# Mutating a minibinder against a Mesorhizobium DUF4062 protein

The target was a DUF4062 domain-containing protein from Mesorhizobium.

Target sequence: MDVKYQIFVSSTYADLEDERRSVIEAVLNLGHIPVGMAAFQASDDTQWDYIKRRIDDSDYYVLIVAERYGSELKGKSYTQMEYGYAVAQGVPTVAFLLEGGARKTWAAEKGEFEKKAKLERFRKLYEKKLVKYWRNKDDLAGKVAMAIRRYDRGLSGGPPLGFAAV

Starting minibinder: REYEFTPRTFMTALIDFYFMFPGLTIRRFRELIERVLGVEVSEDEVREIIRAAARDEDSAVARRLYERSRVDDVEDLQRRLFEVLRQ

This is the structural model for those sequences.
């Protein structure tokens, strides 16, 4: 019996196109179902309602953070809004944060200098929990796959070891 | 969980894919659908499916694509769409 999971993948898009593609491919290669909107740019209530429904249906929520906080609505980025909703709904979460050394060599045009303080506060919300760190797209994809596979090994009826217990 | 392959889960999987790639245009998405499913679809029909999915409504176009599709699994549908997209 093949158990399939729906994995909501949340990140900024324009700076992480290759990374998102690698993660989506990894999820698909495990036989699971990726969902998520990369660039929710407008205050479109229809799109937000759709995102909430897809998070409600998700088994796991994956957050990917590099050097951008992202576009905001009322002082919160869309990725922070999605995360807050996932936690409120009790969806198991895991955050993958760009590792310090890789941050130092990250392309400047893929960052958001003007939002550095918000980004650091956002990162700190997760660093008080068990988080994973990534260096490049291949490292990221492998670590996401490992987090998902730990649950799929049948070690327990609970969430994967790489996902935060609510 | 077990993911049933129905007109509704088919439509949802299809539109989830569209929303995962914000740079994906309606024209390009139409092309991906035709190549993967082997069934013709217009840009207006794609827009109809997107609107129906966003409103959590059934779509006659999505049902037609589902019934005539050579794909029979949600994960396989998304995997095939991804393979064509990255070409």
């Amino acid at each position: 019996m093949d158990v399939k999971y729906q994995i909501f993948v949340s990140s900024t898009y324009a700076d992480l196109e290759d990374e998102r593609r690698s993660v989506i491919e990894a999820v698909l290669n495990l036989g699971h179902i990726p969902v998520g909107m990369a660039a929710f740019q407008a205050s479109d209530d229809t799109q937000w309602d759709y995102i909430k429904r897809r998070i409600d249906d998700s088994d796991y929520y994956v957050l990917i953070v590099a050097e951008r906080y992202g576009s905001e609505l009322k002082g919160k980025s869309y990725t922070q809004m999605e995360y807050g909703y996932a936690v409120a709904q009790g969806v198991p979460t895991v955050a993958f944060l760009l590792e310090g050394g890789a941050r130092k060599t990250w392309a400047a045009e893929k960052g958001e200098f003007e939002k550095k303080a918000k980004l650091e506060r956002f990162r700190k919300l997760y660093e008080k929990k068990l988080v994973k760190y990534w260096r490049n797209k291949d490292d990221l994809a492998g670590k996401v796959a490992m987090a998902i596979r730990r649950y799929d090994r049948g070690l327990s009826g609970g969430p994967p070891l790489g996902f935060a217990a609510v | 969980r077990e993911y049933e392959f129905t007109p509704r889960t088919f439509m949802t999987a299809l539109i989830d894919f569209y929303f995962m790639f914000p740079g994906l245009t309606i024209r390009r998405f139409r092309e991906l659908i035709e190549r993967v499913l082997g069934v013709e679809v217009s840009e207006d029909e794609v827009r109809e499916i997107i609107r129906a999915a966003a409103r959590d409504e059934d779509s006659a176009v999505a049902r037609r694509l589902y019934e005539r599709s050579r794909v029979d699994d949600v994960e396989d549908l998304q995997r095939r769409l991804f393979e064509v997209l990255r070409q």

All structures and binding effects described here were predicted by computation, and none was measured.

1. Arg1Tyr, in the binder's N-terminal loop, was predicted to be neutral relative to the parent, meaning the best design so far. Arginine had formed a salt bridge with target Asp59 and hydrogen bonds to the backbones of target Lys4 and Asp57, whereas tyrosine only grazed Lys4. Those bonds probably contributed little, as is common at a flexible chain end. The starting design remained the parent.

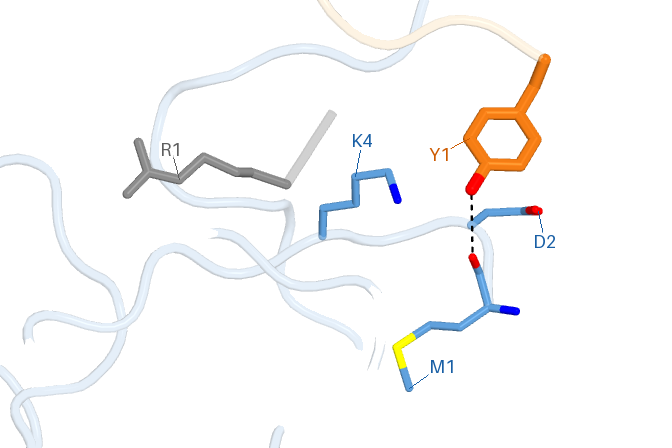
Arg1Tyr with the old binder overlaid on the new pose, showing the old side chain in gray, the new one in orange, and target Met1, Asp2 and Lys4 in blue. Here and below, any dashes link polar atoms that lie close in one sampled model; the description keeps to bonds found in a majority of the models.

2. Val74Pro/Leu85Phe, both in binder helix 5, left predicted affinity about the same and was not kept. Proline loosened the contact that valine had made with target Ile33, while either side chain at position 85 only brushed target Arg21. Elsewhere, binder Gln78 settled against target Pro34, and binder Tyr3 lost its hydrogen bond to target Gln6.

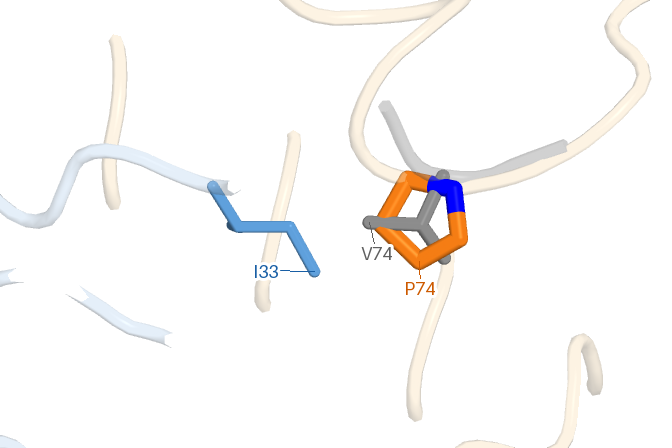
Val74Pro beside target Ile33.

3. With Met20Tyr/Pro22Leu, in helix 1 and the following loop, predicted affinity fell. Methionine had rested against target Ile24, Pro34 and Val35; tyrosine kept Ile24 but traded the others for Gly36. Proline had touched target Tyr13, Ala38 and Ala39, of which leucine retained only Ala39. The larger side chains may have fitted this surface poorly, though neither was tested alone, and the pair was dropped.

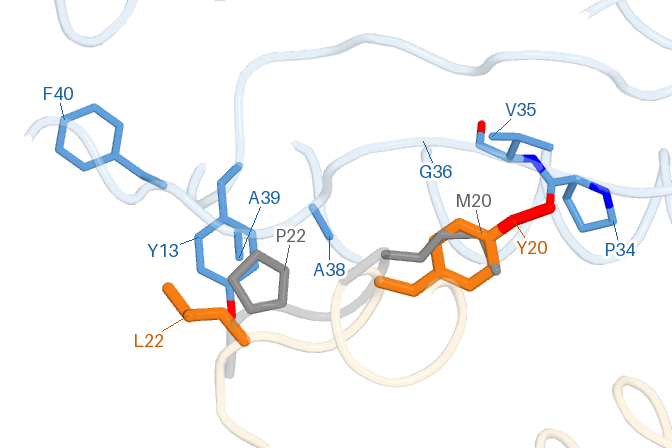
Met20Tyr/Pro22Leu among target residues including Tyr13, Pro34, Val35, Gly36 and Ala39.

4. Val74Leu/Phe82Tyr, in helix 5, came out level with the parent in the prediction and did not replace it. Leucine reached target Lys4 as well as Ile33. Phenylalanine had lain across Arg21, Ile24, Glu25 and Leu28 of a target helix, and tyrosine held on to Ile24 and Leu28. Keeping an aromatic ring over this hydrophobic patch may have been enough.

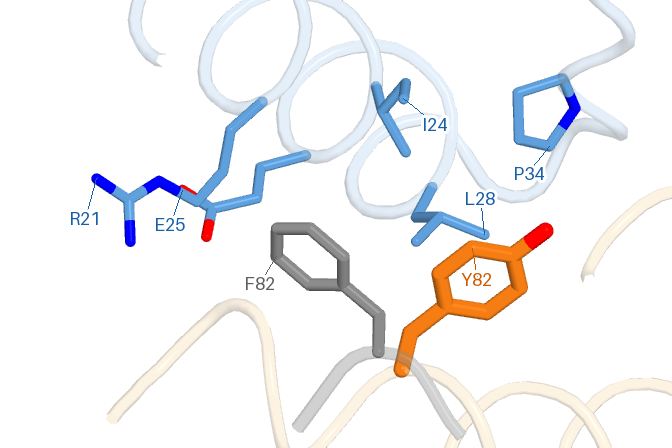
Phe82Tyr with target Arg21, Ile24, Glu25, Leu28 and Pro34.

5. The predicted effect of Phe19Asp/Gln78Val, in helices 1 and 5, was negligible. Phenylalanine had contacted target Met37 and Tyr50, while the shorter aspartate reached only Met37. Valine sat against target Leu28 and Pro34, which glutamine had merely skimmed. A gain at one site may have offset a loss at the other, and the parent stayed.

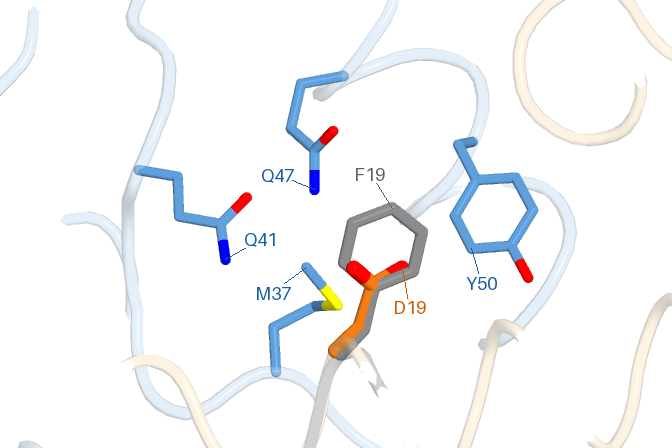
Phe19Asp near target Met37, Gln41, Gln47 and Tyr50.

6. Thr12Asp/Gln78Met, also in helices 1 and 5, was computed to be neutral and was set aside. Aspartate lay against target Arg54 as threonine had, forming no salt bridge despite the opposite charges. Methionine made firmer contact with target Pro34 than glutamine had, without an evident benefit to the pair.

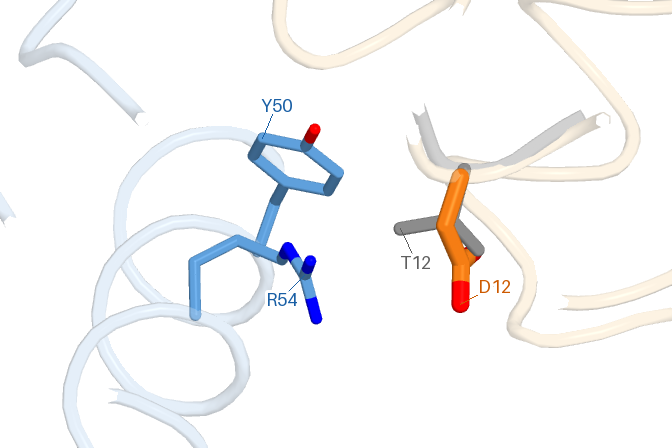
Thr12Asp next to target Tyr50 and Arg54.

7. Phe19Lys/Phe21Ile, in helix 1 and the adjoining loop, came out behind in the prediction. Lysine preserved the contacts with target Met37 and Tyr50, and its backbone formed a hydrogen bond with that of target Ala38. Isoleucine, however, lost the contact that binder Phe21 had made with target Ile24. That loss or the added charge might have been responsible, but the mutant could not separate them, and both mutations were discarded.

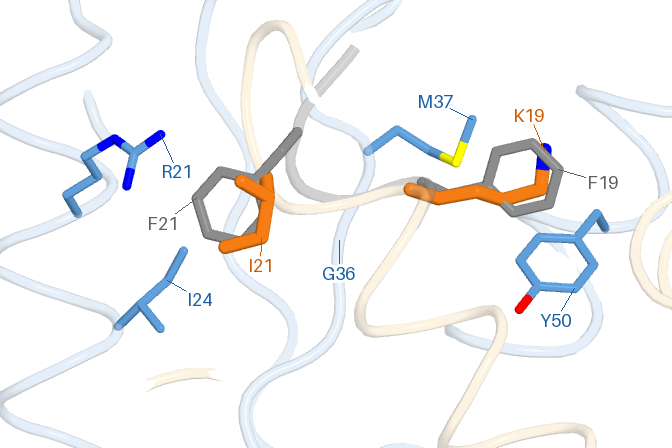
Phe19Lys/Phe21Ile with target Arg21, Ile24, Gly36, Met37 and Tyr50.

8. Phe82Arg, alone in helix 5, was predicted to be strongly deleterious and was rejected. The binder could no longer be placed reliably on the target, so its new contacts were unknown. Since the mutant carrying tyrosine here had been tolerated, the likely cause was putting a charge where an aromatic ring had covered target Ile24 and Leu28.

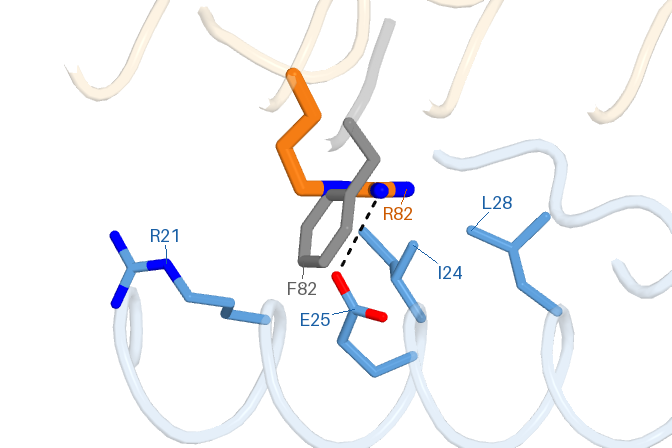
Phe82Arg with target Arg21, Ile24, Glu25 and Leu28.

9. Phe19Leu/Phe21Asn made little difference to predicted affinity, so the parent stood. Leucine maintained the contacts with target Met37 and Tyr50, while asparagine gave up target Ile24 and found no stable partner. Binder Asp73 also gained a salt bridge to target Lys4. Neither ring appeared essential, which made the lost Ile24 contact a doubtful explanation for mutant 7 on its own.

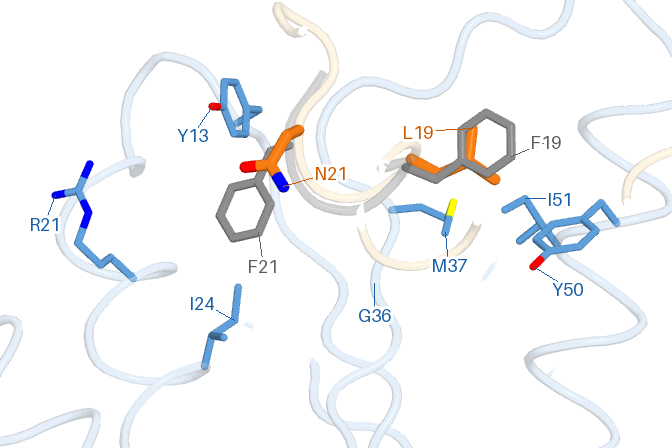
Phe19Leu/Phe21Asn among target residues including Arg21, Ile24, Met37 and Tyr50.

10. For Glu75Lys/Arg86Leu, in helix 5, the predicted effect was negative, and neither mutation was kept. Two salt bridges disappeared, from binder Glu75 to target Lys4 and from binder Arg86 to target Glu25. Lysine still touched target Gly31, and leucine scarcely reached target Arg21. A positive charge near target Lys4 was a plausible liability, although it was not tested separately.

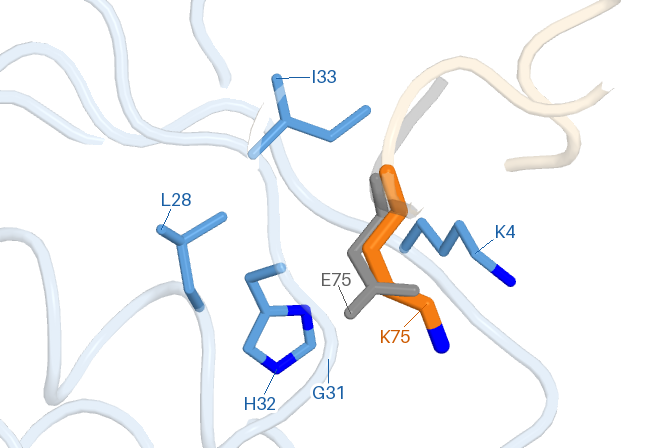
Glu75Lys with target Lys4, Leu28, Gly31, His32 and Ile33.

11. Arg1Ile/Arg79Lys, at the N-terminus and in helix 5, was computed to be unfavorable and was dropped. Isoleucine lost the arginine's bonds to target Lys4, Asp57 and Asp59, but so had tyrosine in the neutral mutant 1. Lysine made closer contact with target Leu28 than binder Arg79 had. The contacts therefore did not explain the result.

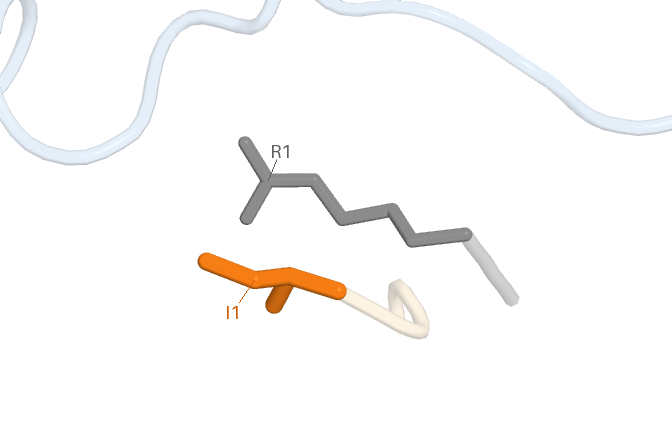
Arg1Ile with the old binder overlaid on the new pose and no target residue near enough to draw.

12. Asp16Leu, in helix 1, made predicted affinity fall steeply and was rejected. Aspartate had hydrogen-bonded to target Tyr50 and formed a salt bridge with target Arg54, whereas the mutant yielded no trustworthy model of the complex. Leucine has a similar branched shape but its side chain can make neither interaction, suggesting that this carboxylate anchored the binder.

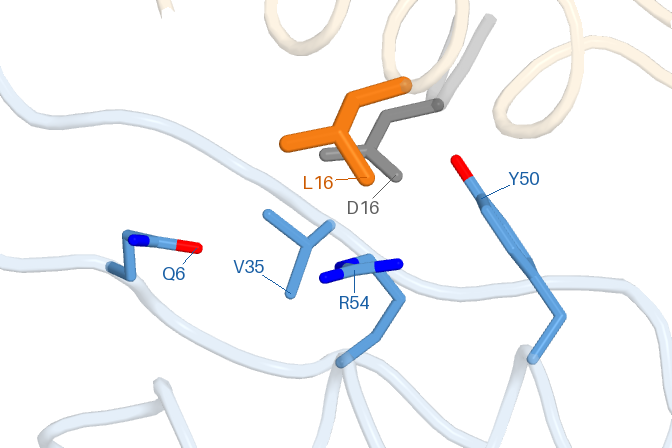
Asp16Leu with target Gln6, Val35, Tyr50 and Arg54.

13. Phe19Leu/Met20Gly, both in helix 1, was predicted to be deleterious, leaving the parent in place. Leucine kept target Met37 and Tyr50 and added Phe40. Glycine formed a backbone hydrogen bond with target Gly36 but gave up methionine's packing against target Ile24, Pro34 and Val35. Because Phe19Leu had been tolerated in mutant 9, the likelier culprit was glycine, which also tends to destabilize helices.

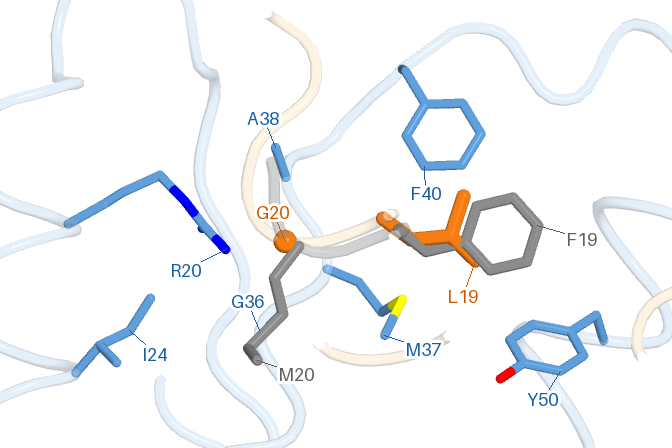
Phe19Leu/Met20Gly among target residues including Ile24, Gly36, Met37, Phe40 and Tyr50.

14. Glu75Val, in helix 5, was predicted to be beneficial, and this mutant became the parent. Valine exchanged the salt bridge with target Lys4 for packing against that residue, kept target Gly31 and added His32. Binder Asp73 took over the pairing with Lys4, while binder Arg1 and Tyr3 lost hydrogen bonds to target Lys4 and Gln6, respectively. A compact nonpolar side chain probably suited this spot, especially with a neighbor available to balance the lysine's charge.

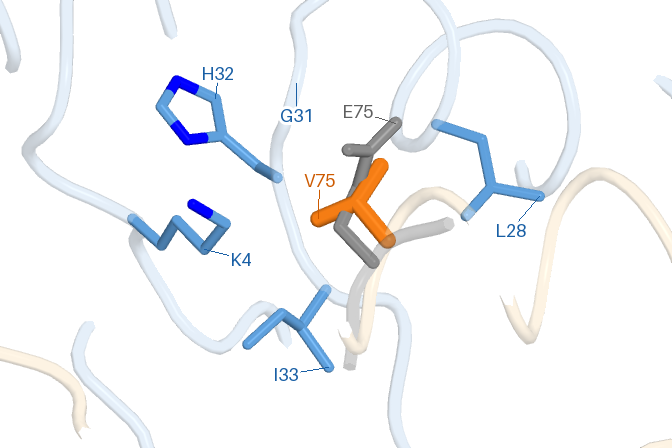
Glu75Val with target Lys4, Leu28, Gly31, His32 and Ile33.

15. With Glu2Arg/Ala54Leu, in the N-terminal loop and helix 3, predicted affinity rose, and both mutations were carried forward. Leucine preserved alanine's backbone hydrogen bond to target Arg53 and extended onto target Thr46 and Tyr50. Arginine only brushed target Ala165 and Val166, where glutamate had made no lasting contact. A close approach between like charges, binder Glu83 and target Glu25, also disappeared. The added packing by leucine seemed the likeliest cause, but no mutant isolated it.

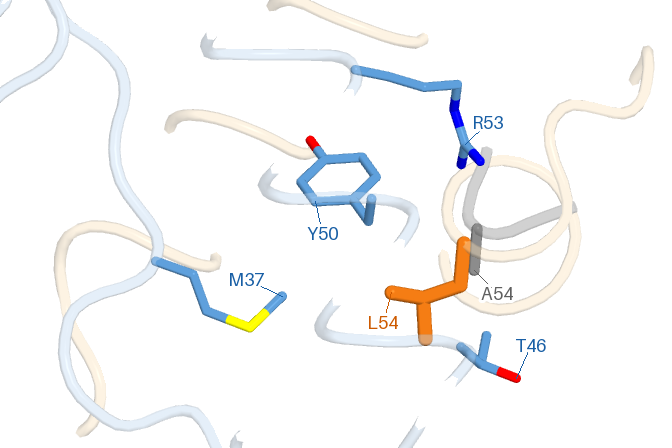
Ala54Leu beside target Met37, Thr46, Tyr50 and Arg53.

16. Arg2Lys/Arg86Ile, near the two ends of the binder, roughly tied with the new parent in the prediction and was not adopted. Neither new residue engaged the target consistently, so the salt bridge from binder Arg86 to target Glu25 was lost. That bridge appeared dispensable, which added to the suspicion that lysine at position 75 had been the problem in mutant 10.

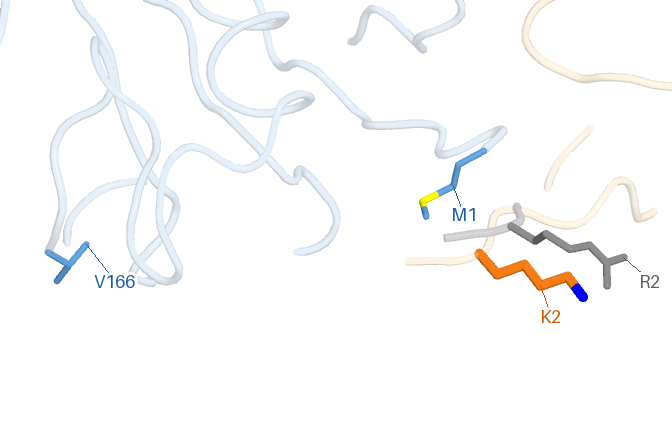
Arg2Lys with target Met1 and Val166.

17. Val74Pro/Arg86Gln, in helix 5, came out ahead in the prediction and became the parent. Proline kept target Ile33 and added Lys4, while glutamine gave up the bridge to target Glu25 and just grazed Arg21. Binder Val75 and Gln78 gained contacts with target Leu28 and Pro34, respectively, and binder Tyr3 left target Lys4. Proline often suits the start of a helix and may have helped seat this one. However, it had also been part of the neutral mutant 2, so any benefit probably depended on the accompanying mutations.

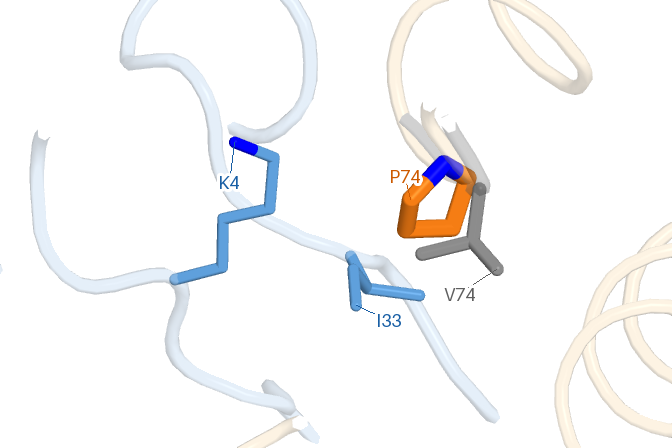
Val74Pro next to target Lys4 and Ile33.

18. Phe19Pro/Asp56Gly, in helix 1 and the loop after helix 3, was computed to be unfavorable and was not kept. In this parent, Phe19 had contacted target Met37 and Tyr50 and shared a backbone hydrogen bond with target Ala38; proline touched only target Phe40. Glycine lost most of aspartate's contact with target Arg53. Proline late in a helix may have distorted the backbone, though the glycine could also have contributed.

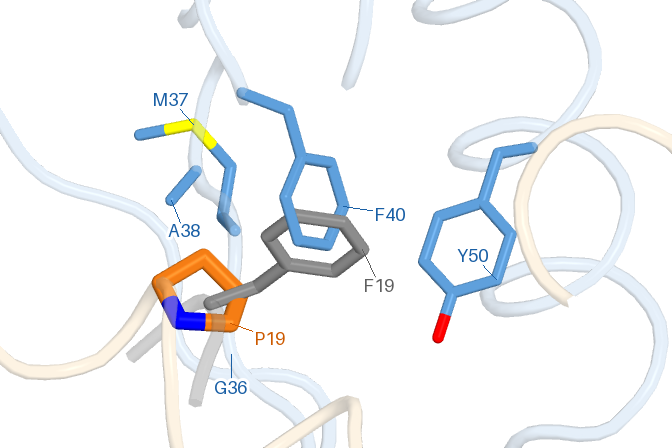
Phe19Pro with target Gly36, Met37, Ala38, Phe40 and Tyr50.

The best design overall was mutant 17, which carried Glu2Arg/Ala54Leu/Val74Pro/Glu75Val/Arg86Gln. It came out far ahead of the starting design in the prediction, and its interface was modelled with confidence.

Final sequence: RRYEFTPRTFMTALIDFYFMFPGLTIRRFRELIERVLGVEVSEDEVREIIRAALRDEDSAVARRLYERSRVDDPVDLQRRLFEVLQQ

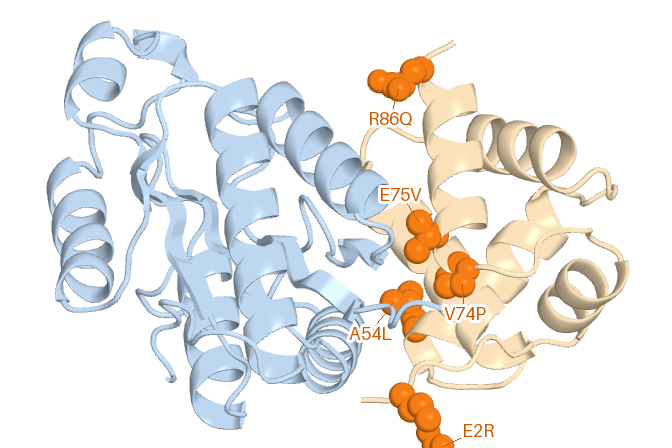
The whole final complex, with the target in pale blue, the binder in pale orange, and side chains that differ from the start as orange spheres.

Against this target, the predictions most clearly favored keeping two binder features: an aspartate at position 16 to pair with target Tyr50 and Arg54, and an aromatic ring at position 82 against the target helix bearing Leu28. They also appeared to favor binder Met20, spread over target Ile24, Pro34 and Val35, with binder Pro22 beside target Tyr13, Ala38 and Ala39, although that evidence came from double mutants. Binder positions 19 and 21 were more permissive, accepting leucine and asparagine together.

Around this core, the favored designs added nonpolar packing: valine at binder position 75 against target Lys4, Gly31 and His32 and, each alongside a second mutation, leucine at 54 against target Thr46 and Tyr50 and proline at 74 against target Ile33. Binder Asp73 supplied a partner for target Lys4, whereas the salt bridges from binder positions 1 and 86 seemed expendable. The predictions argued most strongly against leucine at binder position 16 and arginine at 82, and more tentatively against glycine or tyrosine at 20, proline at 19 and lysine at 75.